Designing a minibinder for a Mucilaginibacter auburnensis DUF7674 protein

Target, the DUF7674 domain-containing protein or one domain of it: MVPEYNYESNAFKDDGIYLFMNDFASTLAESIKQDPNSHFVSNSFNYINTIGERSDPDVINLINVGIIEILYTEQSLSRAFIAMRLSEKLSVLFHAWSEHYR

Starting binder: MSIFDVVLALIEFLIDGLREYLEDDDDDGDIDDEEFDQIVNIAENAVEILKRREDARGRSSRAARVRRRLTNILIQLIEEFRERRRNQ

Computed backbone of the complex, before any changes:
């Protein structure tokens, strides 16, 4: 369920970017299922964590909604595994999704 | 760092992974239809983003050179994937 928050004008201009981030997150989720120790998985978390540590609020929101939410809602993945691979800052955002999903 | 800088960095990361995949696929040349579609779709979405953002800033020649280079690399990779599928 997507909140009406996406009716702001910037969301319409960046639709391709959010879709691209969702595709990346889905690919990462599938890679974790197949081989959680692959270089792609470890490098992907390094990328996400590096960007999340240095970025302004707009980028943090992109990472949170575009990637972190997808990882949180992926039924086949261990949430403990994902949280352990996220930085402390992003892990806080990850666990906050519990307010919206069971 | 801006949202587009984040997207550029991810595109460079994906290009490196796709090139490695093409170089290492000599042992087993089978690419099934779903894997091919996923690879091409991700690459085409990246090209679309780069083209939509081409001169939105209107100031940096270095940024424009980087975007054109990444676009050309992605187009070449898409052509290589399609050629490989035709020859299989």
């Amino acid at each position: 369920m997507v909140p009406e928050y996406n009716y702001e004008s910037n969301a319409f201009k960046d639709d391709g970017i959010y879709l691209f981030m969702n595709d990346f997150a889905s690919t990462l989720a599938e890679s974790i299922k197949q081989d959680p120790n692959s270089h792609f998985v470890s490098n992907s978390f390094n990328y996400i964590n590096t960007i999340g540590e240095r970025s302004d609020p707009d980028v943090i929101n992109l990472i949170n909604v575009g990637i972190i939410e997808i990882l949180y809602t992926e039924q086949s993945l261990s949430r403990a595994f994902i949280a352990m691979r996220l930085s402390e800052k992003l892990s806080v955002l990850f666990h906050a999704w519990s307010e919206h999903y069971r | 760092m801006s949202i587009f800088d984040v997207v550029l960095a991810l595109i460079e990361f994906l290009i490196d992974g796709l090139r490695e995949y093409l170089e290492d696929d000599d042992d087993d040349g089978d690419i099934d239809d779903e894997e091919f579609d996923q690879i091409v779709n991700i690459a085409e979405n990246a090209v679309e983003i780069l083209k939509r953002r081409e001169d939105a800033r209107g100031r940096s020649s270095r940024a424009a050179r980087v975007r054109r280079r990444l676009t050309n690399i992605l187009i070449q990779l898409i052509e290589e994937f399609r050629e490989r599928r035709r020859n299989q």

The site is mostly helical and includes the target's I17, F20, D23, F24, T27, S31, H39, F40, N43, Y47 and I51, along with nearby loops. All complexes here are models, and all binding outcomes are predictions rather than measurements. Each trial makes one or more swaps in the baseline, the best binder so far. The starting binder has no reliably modelled position on the target.

What does L10F do in the binder's first helix? The modelled interface improves greatly. The binder now takes up a defined position, with F10 resting against the target's F20, F24 and Y47. A broad, flat ring probably fills this aromatic patch better than leucine can. L10F is carried forward.

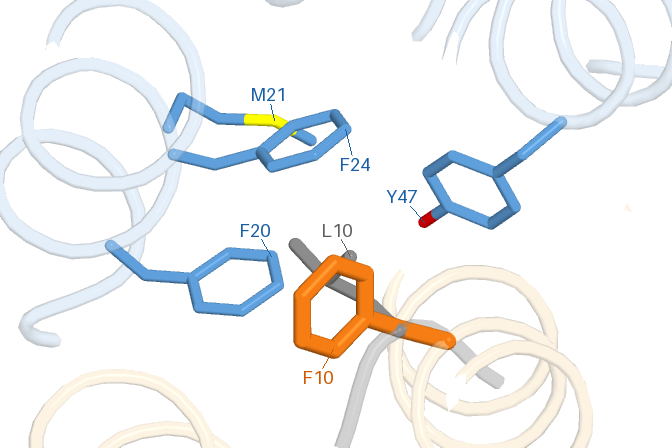
L10F beside target F20, M21, F24 and Y47, with the old side chain gray, the new one orange and target residues blue. Dashes in these pictures mark polar contacts in a single prediction; the text follows the consensus of the predictions, so the two can differ.

How does A46W, in the second helix, fare? It comes out behind in the prediction. Alanine touches target F20, and tryptophan reaches I17 as well, but the binder shifts. Its Q38 gains a hydrogen bond to target S31, while its M1, I3 and E20 lose contacts with target I51, I17 and H39, respectively. The large ring seems to fit only by displacing the binder, so A46 stays.

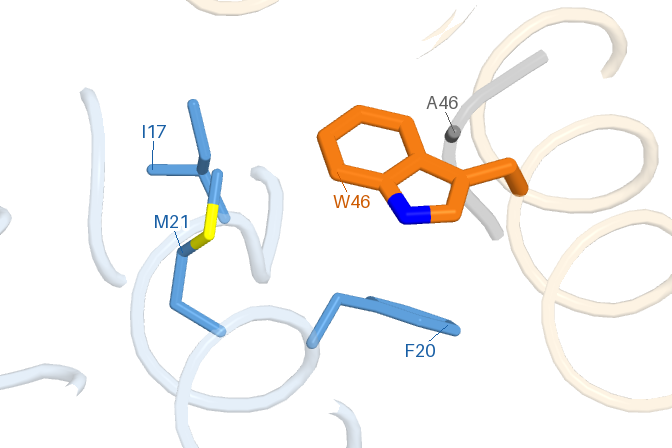
A46W with target I17, F20 and M21.

What follows from F10V? Predicted binding is sharply reduced, and the binder can no longer be placed reliably. Valine is hydrophobic but short, and presumably cannot span target F20, F24 and Y47 as the ring does. The baseline keeps F10.

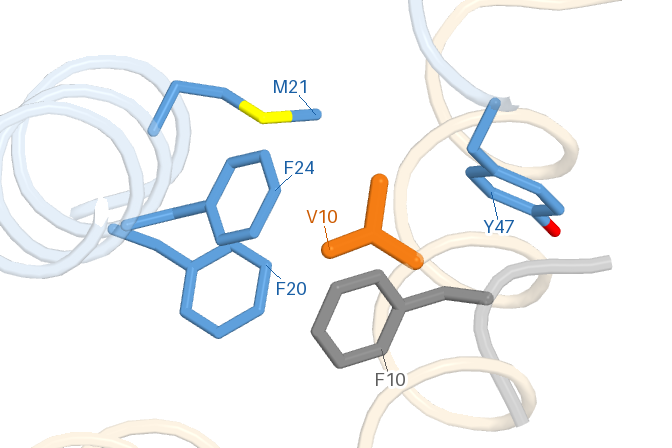
F10V with target F20, M21, F24 and Y47.

What about A46S? This swap is predicted to be damaging and is dropped. Serine touches target F20 just as alanine does, so the contacts offer no explanation. Its hydroxyl may be poorly suited to a nonpolar neighbour, and serine also favors helices less.

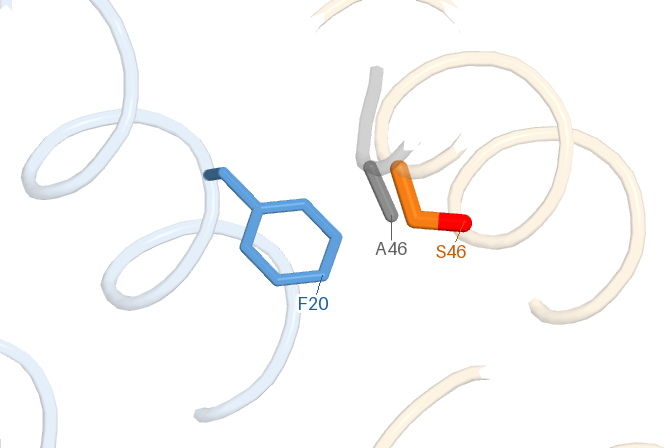
A46S with target F20.

How does I42L, in the second helix, compare? It comes out ahead in the prediction and joins the baseline. Leucine keeps isoleucine's contacts with target F20, D23 and T27 and adds F24. Binder Q38 also settles against target T27, and binder N45 against F20. The two side chains are the same size, so branching farther from the backbone likely gives the better fit.

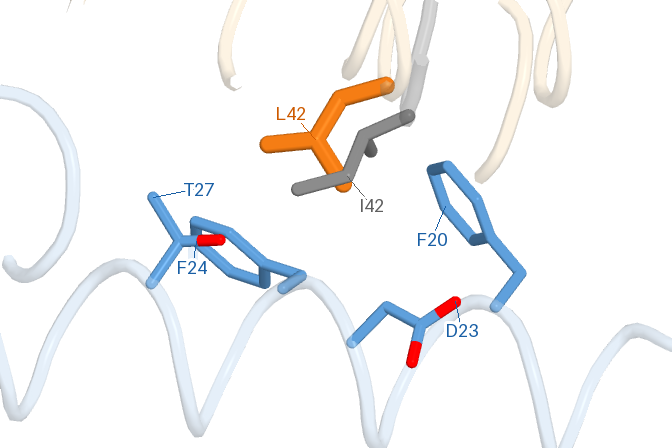
I42L with target F20, D23, F24 and T27.

What happens with L42A? The modelled interface deteriorates. Of target F20, D23, F24 and T27, alanine merely grazes F20. Binder Q38 also leaves target T27, and binder I39 leaves F40. Leucine's bulk appears to seat this stretch of helix, and it is retained.

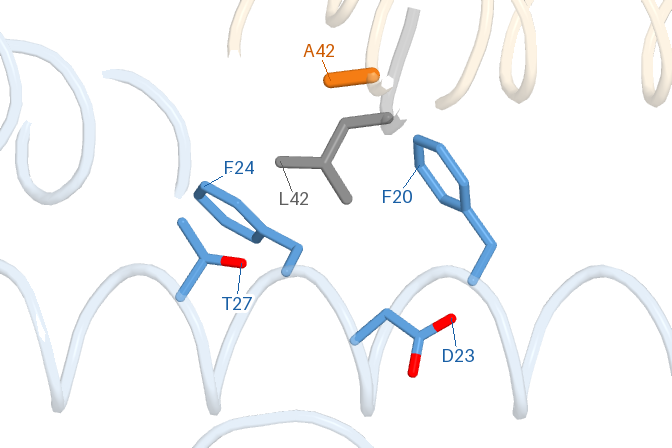
L42A with target F20, D23, F24 and T27.

What do M1N, A9L and F10M do together? Predicted binding is greatly reduced, and none is kept. Binder N1 gives up methionine's packing against target I51, R54 and S55 and its backbone hydrogen bond to R54. L9 meets target Y47 more fully than alanine, and M10 adds M21 and a backbone hydrogen bond to Y47. However, binder F13 loses target F24, F40 and S44. The first helix seems to be reseated, though this trial cannot assign the cost to any one swap.

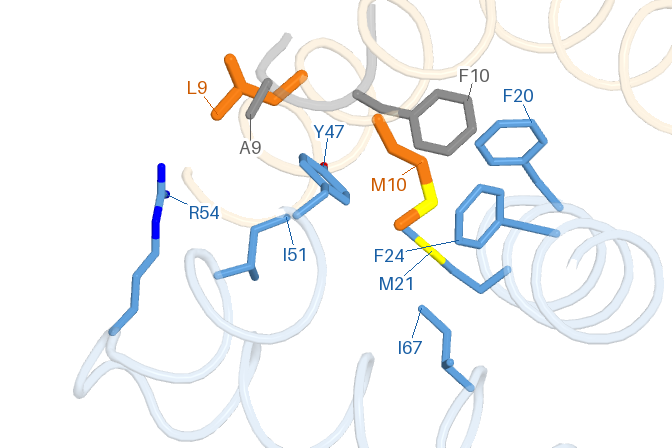
F10M and A9L with target F20, M21, F24, Y47, I51, R54 and I67.

How does the combination of F10I, E20Q and N45Q fare? It falls far behind in the prediction, with no dependable placement, and is discarded. In the baseline, binder F10 sits in the aromatic patch, E20 touches target H39 and hydrogen-bonds to N43, and N45 touches target F20. Losing the ring is a plausible cause, given the leucine and valine results, but the other swaps may contribute.

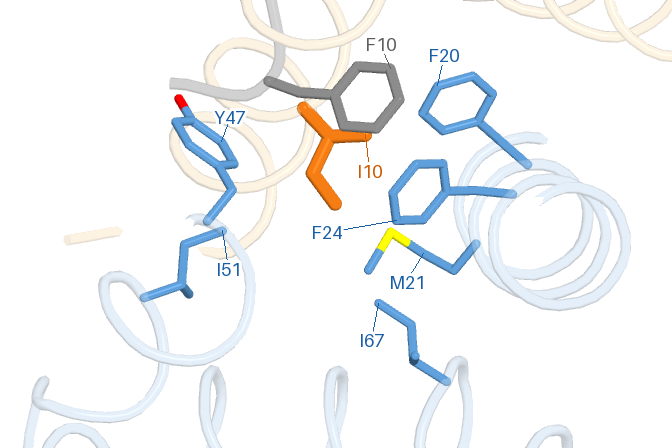
F10I with target F20, M21, F24, Y47, I51 and I67.

What is the effect of Q38K in the second helix? It is predicted to be tolerated, with binding essentially unchanged. Lysine keeps glutamine's contact with target T27 and adds a salt bridge to target E30. Such a pair may gain little if water competes for both charges. The baseline keeps Q38.

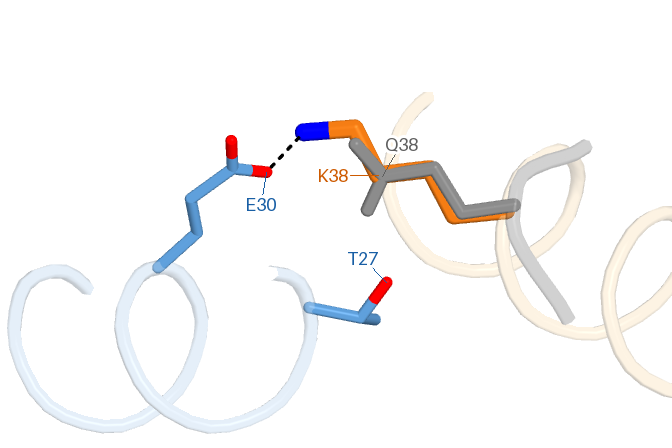
Q38K with target T27 and E30.

Where does A46F leave the design? Predicted binding is reduced, so the swap is set aside. Like alanine, phenylalanine touches only target F20. Meanwhile binder I3 moves from target I17 to V59, binder E20 loses its hydrogen bond to N43, and binder Y21 leaves H39. Extra bulk here seems to disturb the first helix.

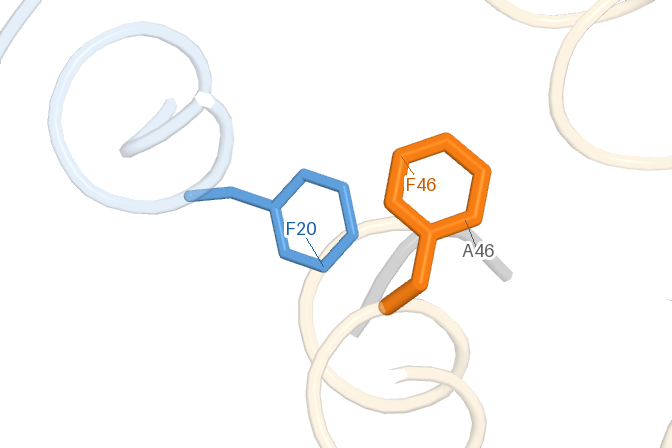
A46F with target F20.

And A46L? The modelled interface deteriorates, and alanine stays. Leucine also touches target F20, with the same losses at binder I3, E20 and Y21, although I3 now meets target L62. Together, the variants suggest that position 46 suits a side chain that is both small and nonpolar.

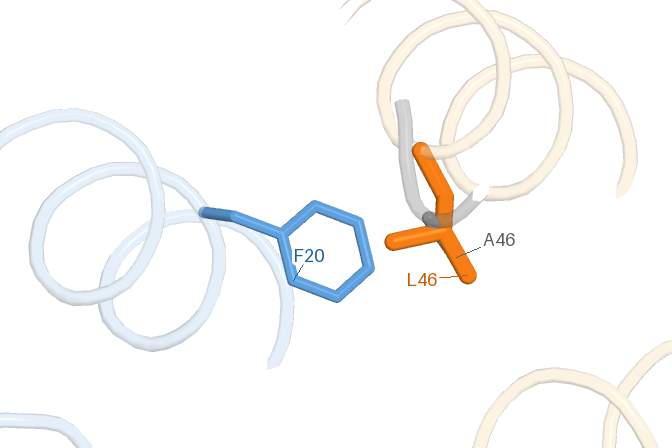
A46L with target F20.

What does F10Y bring? It comes out behind in the prediction and is not adopted. Tyrosine keeps target F20, F24 and Y47 and adds M21, but binder L42 and N45 lose target F20, and binder Y21 loses H39. Making room for the hydroxyl may loosen the second helix's fit, despite new contacts at binder I3 and V7.

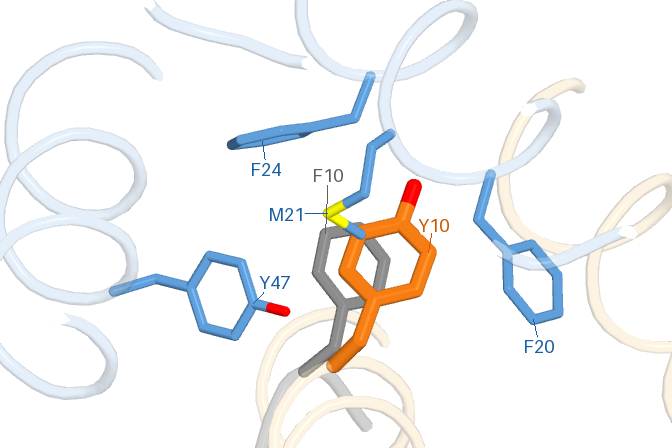
F10Y with target F20, M21, F24 and Y47.

How do Y21E, E35L and N41R perform as a set? They are predicted to be advantageous, and all enter the baseline. Binder E21 touches target H39, as tyrosine did. L35 rests on target S31, where glutamate only brushed S31 and F40, and position 41 has no lasting target contact before or after. Binder D32 gains a hydrogen bond to target Q34, while Q38 and N45 lose their packing. A closer fit near the start of the second helix may help, but no swap can be credited alone.

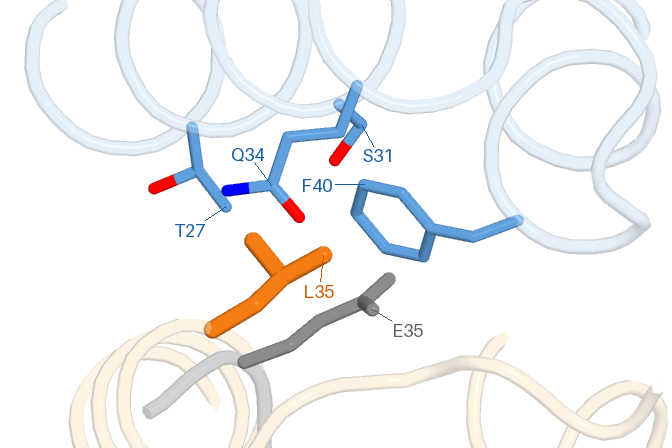
E35L with target T27, S31, Q34 and F40.

What comes of F13M, E20P and I39Y together? The modelled interface deteriorates severely, and the baseline stands. Binder M13 keeps target F24, S44 and Y47 but loses the ring's contacts with F40 and N43. P20 still touches target H39 but lacks the hydrogen bond to N43, and proline can distort a helix. Y39 adds packing on target T27 and a hydrogen bond to S31, yet binder F10 loses Y47. Weaker aromatic packing and helix strain could both matter.

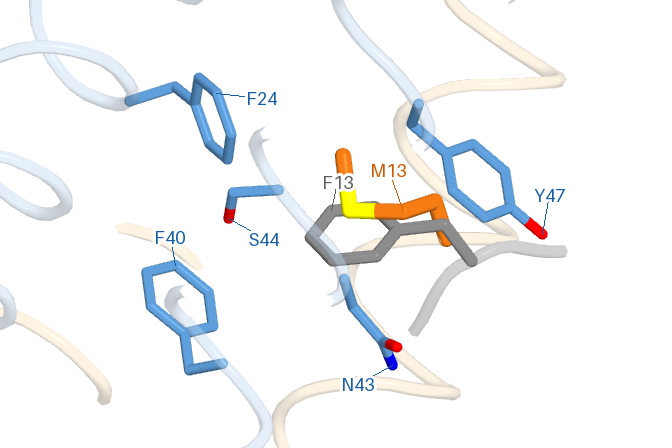
F13M with target F24, F40, N43, S44 and Y47.

What does F10M do on its own? It is predicted to be highly damaging and is dropped. Methionine retains target F20, F24 and Y47, adding M21 and a backbone hydrogen bond to Y47. But binder E20 loses its hydrogen bond to target N43, and binder I39 loses F40. A flexible chain apparently positions the helix less well than a rigid ring, even while touching more. This swap could account for much of the loss seen when it accompanied M1N and A9L.

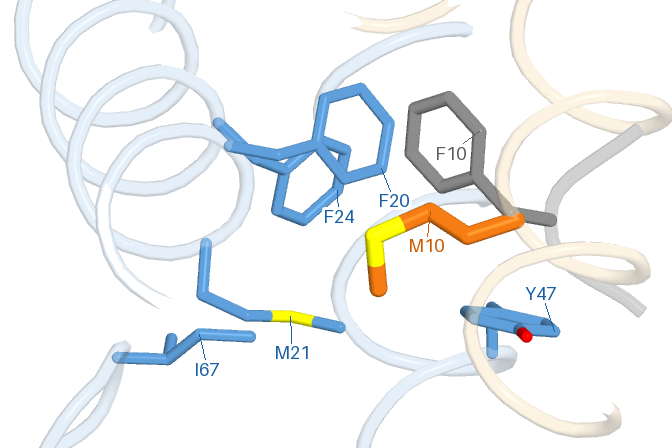
F10M with target F20, M21, F24, Y47 and I67.

What is the result of V6A, I49Y and T71I? Predicted binding is strongly reduced, and none is carried forward. Binder A6 keeps the backbone hydrogen bond to target Y47 but loses valine's packing on I51 and V59. Y49 only skims target D15, where isoleucine lay against I17 and F20. Position 71, in the third helix, makes no stable target contact either way. The lost hydrophobic packing is the likely cause, though the effects cannot be separated.

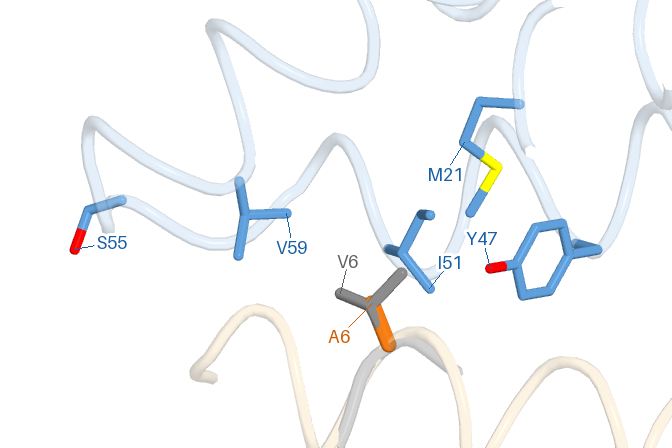
V6A with target M21, Y47, I51, S55 and V59.

The best design carries L10F, Y21E, E35L, N41R and I42L. It comes out far ahead of the start in the prediction, with a confidently modelled interface.

Final binder: MSIFDVVLAFIEFLIDGLREELEDDDDDGDIDDELFDQIVRLAENAVEILKRREDARGRSSRAARVRRRLTNILIQLIEEFRERRRNQ

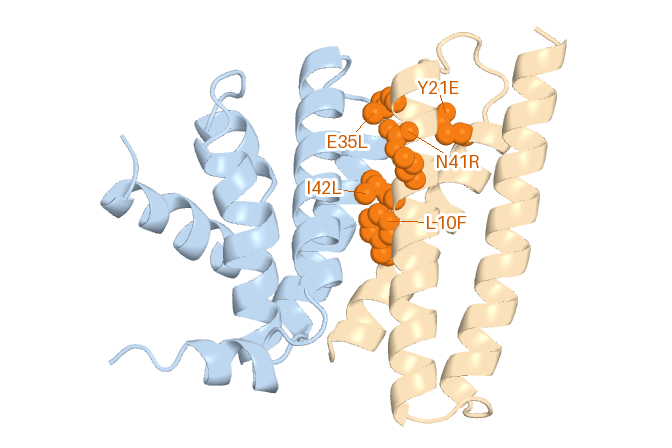
The final complex, with the target pale blue, the binder pale orange and side chains that differ from the start as orange spheres.

The predictions favor a binder whose first two helices cover the target's aromatic F20, F24 and Y47. The clearest preferences are phenylalanine at binder position 10, leucine at 42 and alanine at 46. With less certainty, because they were changed only in groups, the models support F13 across target F24, F40 and Y47, hydrophobic M1 and V6 near target I51, I49 against target I17 and F20, and E20 hydrogen-bonding to target N43. Binder E21, L35 and R41 are favored as a set, while position 38 accepts glutamine or lysine.

The predictions argue against aliphatic side chains, methionine or tyrosine at binder position 10, against shrinking 42, and against bulk or a hydroxyl at 46. An added contact is no guarantee of better predicted binding, especially when the rest of the interface loosens to accommodate it.